The binder covered a stretch of the target that ran from a largely nonpolar patch of strands, across a loop, to a helix rich in lysine and arginine. The target was an Endopterygota protein, calcium/calmodulin-dependent protein kinase type II alpha chain-like, possibly just one domain of it. All structures and binding effects described here were computed, not measured.

Target sequence: MAVPMACTRFSDNYDLKEELGKGAFSVVRRCVQKSTGLEFAAKIINTKKLSARDFQKLEREARICRKLQHPNIVRLHDSIQEENFHYLVFDW

Starting binder, an 84-residue minibinder: MSKISKKNLKRLQIQSFIIDIALDFLDDFVDEDEDADDDDIKSAANELYEFMKKFAPNEEAREAALIIIETVAEEVIEERRKKQ

Structure prediction before any mutation:
Amino acid sequence: MAVPMACTRFSDNYDLKEELGKGAFSVVRRCVQKSTGLEFAAKIINTKKLSARDFQKLEREARICRKLQHPNIVRLHDSIQEENFHYLVFDW
Amino acid sequence: MSKISKKNLKRLQIQSFIIDIALDFLDDFVDEDEDADDDDIKSAANELYEFMKKFAPNEEAREAALIIIETVAEEVIEERRKKQ
């Protein structure tokens, strides 16, 4: 069976580059959108070990970040949930 | 890493920190006061902002904190409405 269940919408559209920073459950890496060549920061969260509460908090953070538009706030470009990882793609 | 990249990484880290604290604070407020209305939630968010702005290093940080905290309050209000 082809691997539609393991679809990697992020890796199909972005190339990961160097690490920019780390958190307890996340790493931030520079990435490049393949279709445009534009650069972004991807906050990569390992969701495999997250509690239901922490996963809900991640979803809420994504919704909040999507609403934020201000010169002093980093804008969310995309939010991509995969099987074991979530990618929050921020303008860079 | 360029100076622009370092500035944006710091902003992202602070942004995430403020969102995390505001969600915890406002969730606790709503859990403890079942009769709170939307204006009560906005007032609690403002109290959090007044506390946090004391630790902001500059006006840029205060502006960001206010906008983030207000947006979190709107999310909490919106979530409660969907449960009704």
């Amino acid at each position: 069976m082809a691997v539609p269940m393991a679809c990697t919408r992020f890796s199909d559209n972005y190339d990961l580059k160097e690490e920019l920073g780390k958190g307890a459950f996340s790493v931030v890496r520079r990435c490049v959108q393949k279709s445009t060549g534009l650069e972004f920061a991807a906050k990569i969260i390992n969701t495999k070990k997250l509690s239901a509460r922490d996963f809900q908090k991640l979803e809420r953070e994504a919704r909040i970040c999507r609403k934020l538009q201000h010169p002093n706030i980093v804008r969310l470009h995309d939010s991509i949930q995969e099987e074991n990882f979530h990618y929050l793609v921020f303008d860079w | 890493m360029s100076k622009i990249s370092k500035k944006n990484l710091k902003r992202l880290q602070i942004q995430s920190f403020i969102i995390d604290i505001a969600l915890d604070f406002l969730d606790d407020f709503v859990d403890e006061d079942e009769d709170a209305d939307d204006d009560d939630i906005k007032s609690a968010a403002n109290e959090l902002y007044e506390f946090m702005k004391k630790f902001a290093p500059n006006e840029e940080a205060r502006e960001a904190a206010l906008i983030i905290i207000e947006t979190v309050a709107e999310e909490v209000i919106e979530e409660r409405r969907k449960k009704q």

The binder's first helix reached from the target's strands to its basic helix, while the third lay against that helix and the loop. Each trial made substitutions in the current lead, initially the starting binder.

With R11M and E75K, the binder was predicted to grip the target worse. On the third helix, E75 had formed salt bridges with target R63 and K67, and lysine put a positive charge beside both. Repulsion was a likely cause, although M11, on the first helix, also loosened contact with target N72.

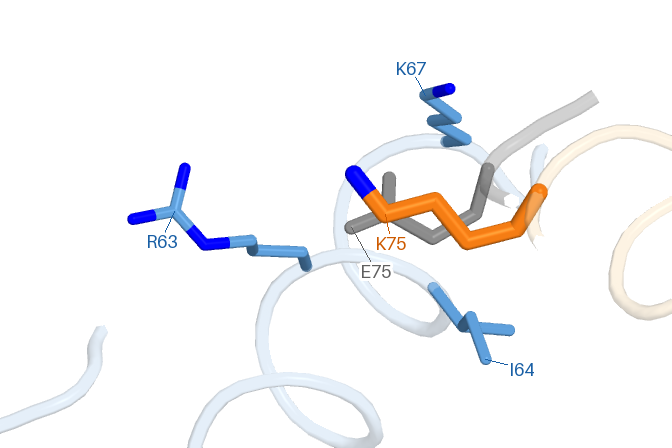
E75K beside target R63, I64 and K67, with the old side chain gray, the new one orange and target residues blue. The close-ups each come from a single predicted structure, whose polar contacts are dashed; some don't hold up in repeat predictions, and the text doesn't count them.

In the next prediction, S5Y with V72K seemed to hurt binding badly. Early in the first helix, Y5 gained packing against target R30 and W92 and a hydrogen bond to E39. K72 placed a charged side chain against the target's nonpolar I64, which may have outweighed those gains.

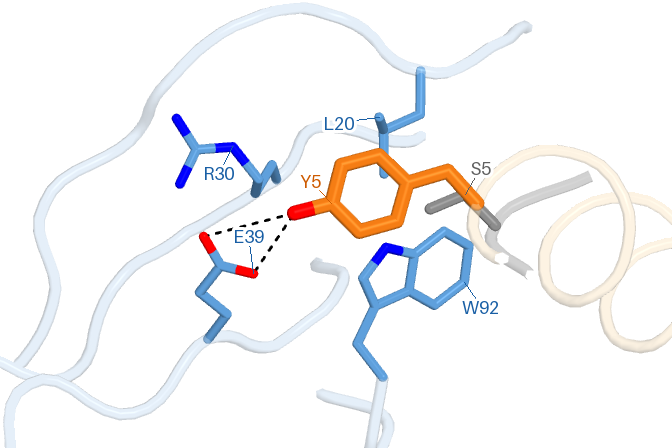
S5Y with target L20, R30, E39 and W92.

L9E, D20E and E63D amounted to a predicted downgrade in binding. Binder position 9 lost target L20 and V28, nonpolar partners ill suited to glutamate, and position 20 lost its salt bridge to target K57 despite keeping its charge. Position 63 still only grazed target H70.

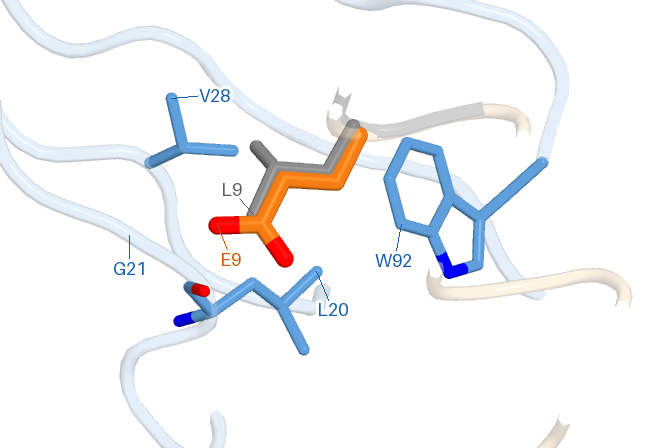
L9E with target L20, G21, V28 and W92.

With D24Q and V72G, the modelled grip was far weaker. Q24 replaced a salt bridge to target K57 with a hydrogen bond, and binder D20 lost its bridge too. Glycine gave up most of the contact with target I64 and may also have destabilized the third helix.

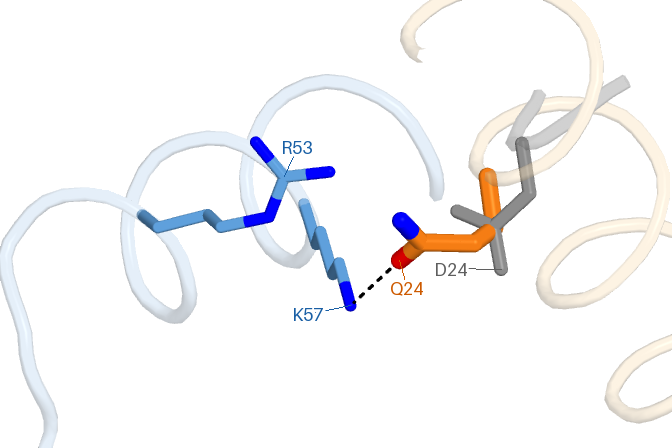
D24Q near target R53 and K57.

R11Q with E60D seemed binding-neutral in the model. Q11 only brushed target N72 and V74, while D60 kept the contact that glutamate had made with N72. The binder's arginine therefore appeared dispensable.

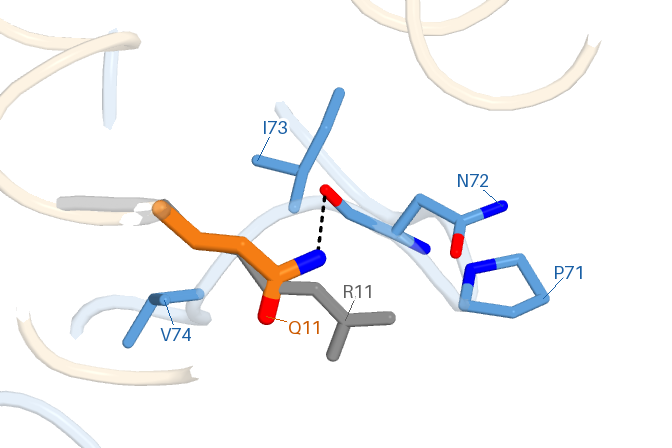
R11Q beside target P71, N72, I73 and V74.

D24H and D27K were a computed downgrade to binding. These first-helix aspartates had paired with target K57 and R60, respectively. H24 found no steady partner and K27 faced R60 with a like charge, suggesting that this stretch needed to stay acidic.

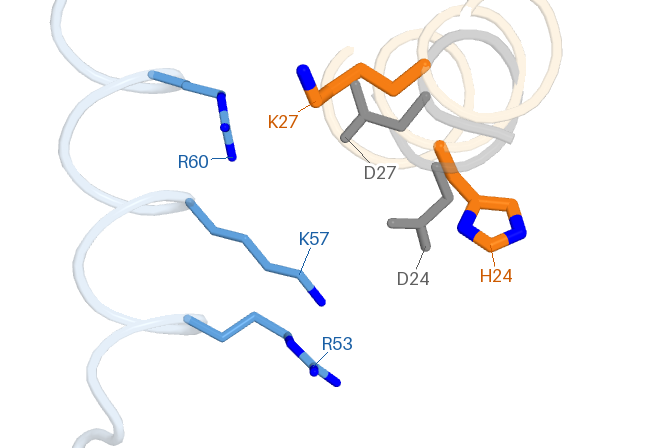
D27K and D24H with target R53, K57 and R60.

With L12V, E75K and E79H, the binder was expected to hold far less well. The smaller V12 touched target V74 in place of V28. Both glutamates' salt bridges to the target's basic helix vanished, as did the one from binder E78 to target K67. Losing so much charge pairing plausibly drove the decline.

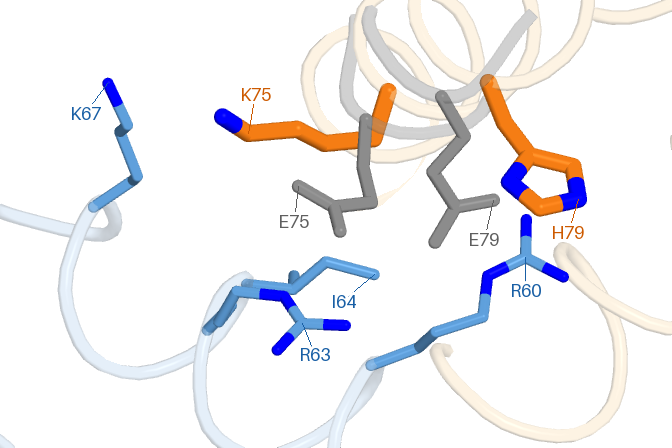
E75K and E79H facing target R60, R63, I64 and K67.

L12Q, L23E and E75Y appeared to hurt predicted binding severely. Polar Q12 kept target F90 but lost V28, and E23 traded packing on target I64 for a salt bridge to R60. Y75 lay against the target helix but could not pair with its charges. New polar contacts apparently did not repay these losses.

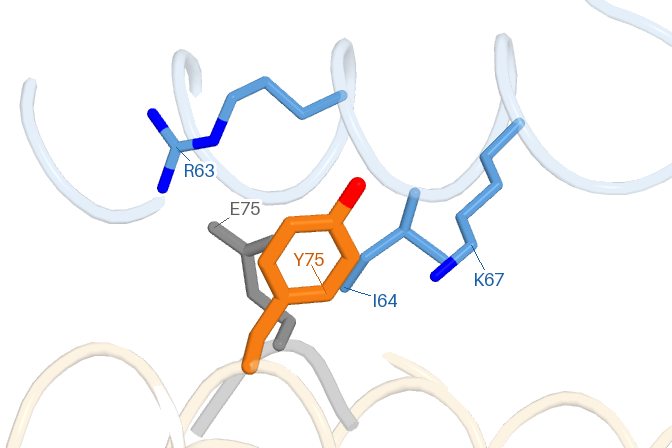
E75Y with target R63, I64 and K67.

R11K, E63V and V72L came out as a large downgrade in modelled binding. K11 hydrogen-bonded to the backbone of target P71, and V63 remained peripheral. L72 still met target I64, but binder I19 and L23 no longer did, and binder S16 lost its hydrogen bond to target E61. The larger leucine may have disturbed the packing shared by the two binder helices.

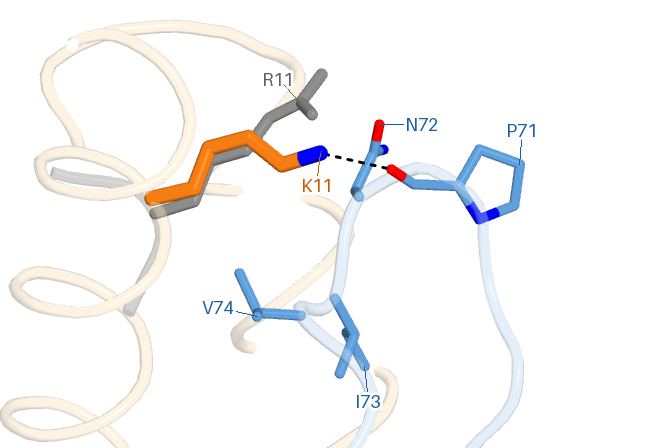
R11K beside target P71, N72, I73 and V74.

With Q15L, V72Y and E78D, the predicted grip was much worse. L15 exchanged a hydrogen bond to the backbone of target V74 for nonpolar packing, and the shorter D78 lost the bridge to target K67. Y72 reached target R60 while binder I19 again left target I64, consistent with crowding there.

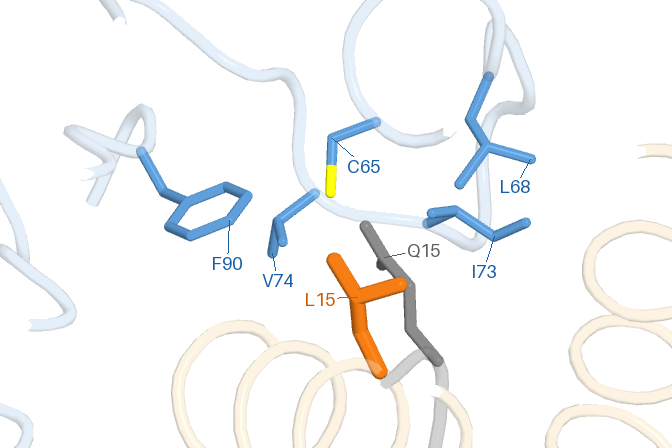
Q15L among target C65, L68, I73, V74 and F90.

N8K with T71Q seemed to help binding in the prediction, and this design became the current lead. K8 kept its packing against target W92 and added a hydrogen bond to that residue's backbone. Q71 touched target I64, K67 and L68, as threonine had. Elsewhere, binder L12 gained target V74, and binder E75 lost its bridge to target K67. The new hydrogen bond may have helped, but neither substitution was tested alone.

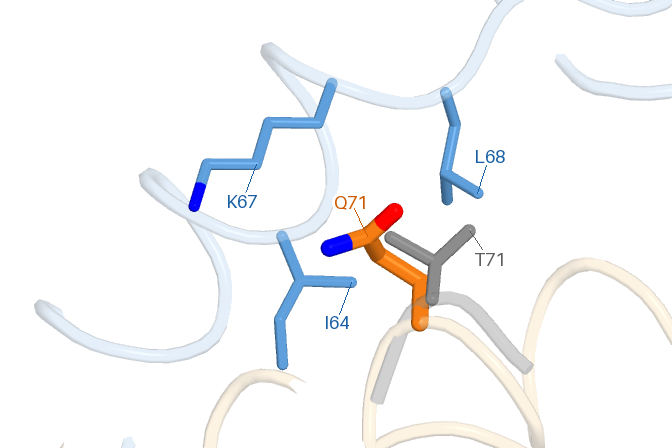
T71Q against target I64, K67 and L68.

L9M, L12F and E63I were a predicted downgrade from that new lead. M9 kept leucine's partners, whereas I63 drew away from target H70. F12 lost target V74 and met K43, and binder S16 lost its hydrogen bonds to target K43 and E61. The ring may have intruded on that polar cluster.

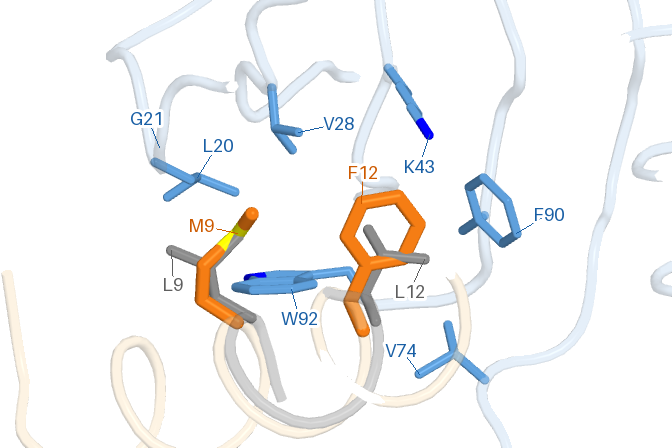
L12F and L9M with target L20, V28, K43, V74 and F90.

With Q15N, L23H and E75K, the computed grip was far poorer. The original residues had engaged the target's V74 backbone, I64, R60 and R63. This variant could not be placed reliably on the target, so no new contacts were available to explain the result.

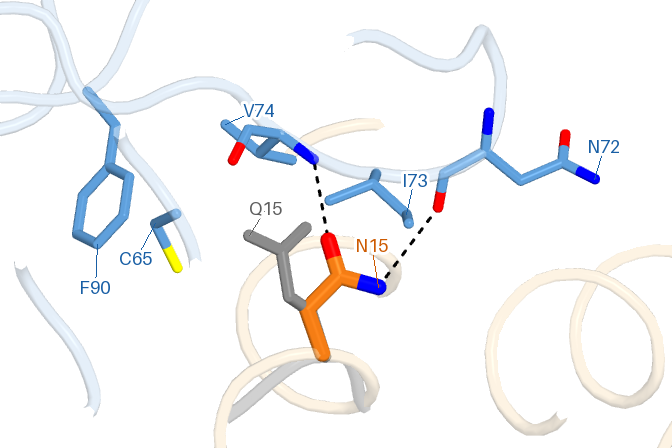
Q15N with target C65, N72, I73, V74 and F90.

I68F, V72T and E75F seemed to do great harm to modelled binding. F68 kept target L68 and I73, and T72 stayed on target I64, though it brought a hydroxyl to a nonpolar contact. F75 gave up the bridge to target R63, and binder Q71 lost target I64 and K67. Lost charge pairing and poorer fit could both have contributed.

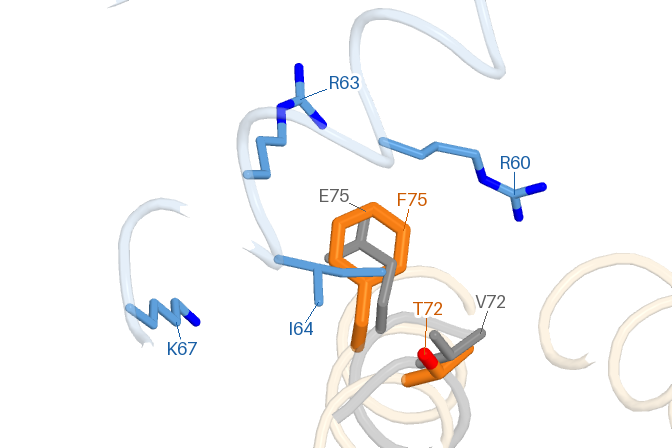
E75F and V72T with target R60, R63, I64 and K67.

K8E and E75L were a step down in predicted binding. E8 lost the hydrogen bond to the backbone of target W92, and L75 packed along the target helix without bridging to R63. Nonpolar contact again looked like a poor replacement for the acid, though the change at position 8 could have shared the blame.

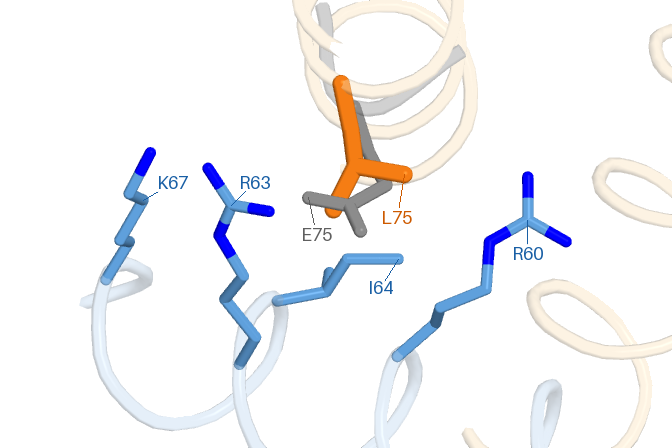
E75L with target R60, R63, I64 and K67.

With S5D, E34P and A56L, the binder was predicted to grip better, and all three were kept. Serine had scarcely reached target W92, whereas D5 hydrogen-bonded to it and formed a salt bridge with target R30. P34 and L56 sat in binder loops without steady target contact. D5 offered the most direct explanation, but an effect of the loops on the fold could not be excluded.

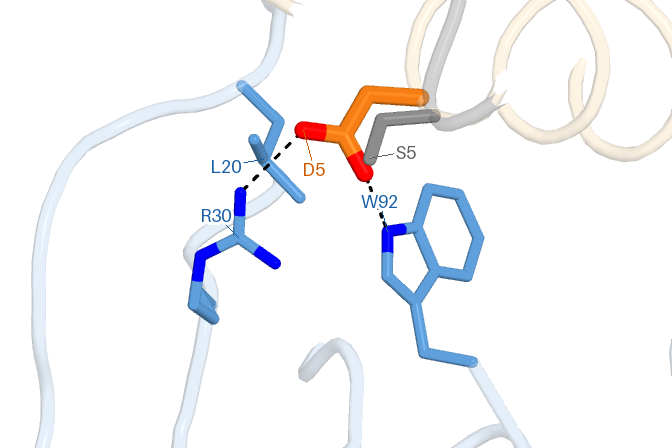
S5D near target L20, R30 and W92.

The best design overall carried S5D, N8K, E34P, A56L and T71Q. It was predicted to bind better than the starting binder, and its interface was modelled with confidence.

Final sequence: MSKIDKKKLKRLQIQSFIIDIALDFLDDFVDEDPDADDDDIKSAANELYEFMKKFLPNEEAREAALIIIEQVAEEVIEERRKKQ

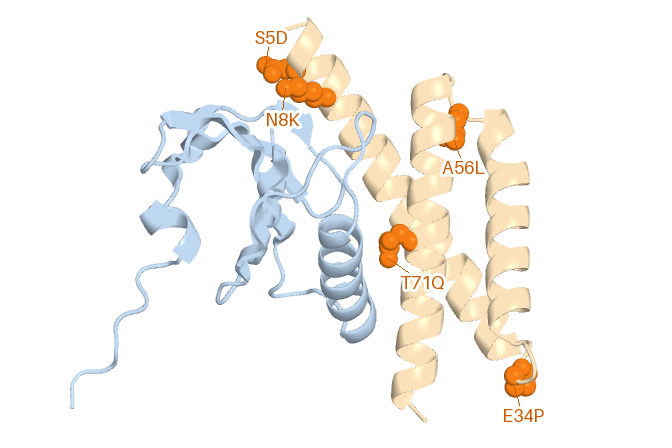
The whole final complex, with the target pale blue, the binder pale orange and side chains that differ from the start as orange spheres.

The predictions favored acids opposite the target's basic helix: binder D20, D24, D27, E75 and E79, facing target R53, K57, R60 and R63. Every design that replaced E75 fared worse, whether with a basic, aromatic or aliphatic residue. They also favored aliphatic side chains of the original size, with binder L9 and L12 on the target's strands, A64, I67 and I68 on target I73, and I19, L23 and V72 around target I64. Every design that changed V72 fared far worse, although each carried other substitutions too.

Around that core, the predictions favored polar residues able to reach specific partners: binder D5 for target R30 and W92, K8 for the target's W92 backbone (introduced along with Q71), Q15 for its V74 backbone, and S16 for its K43 and E61. They argued against positive charge facing the basic helix, against trading its salt bridges for nonpolar bulk, and against making the binder's core contacts polar, larger or smaller.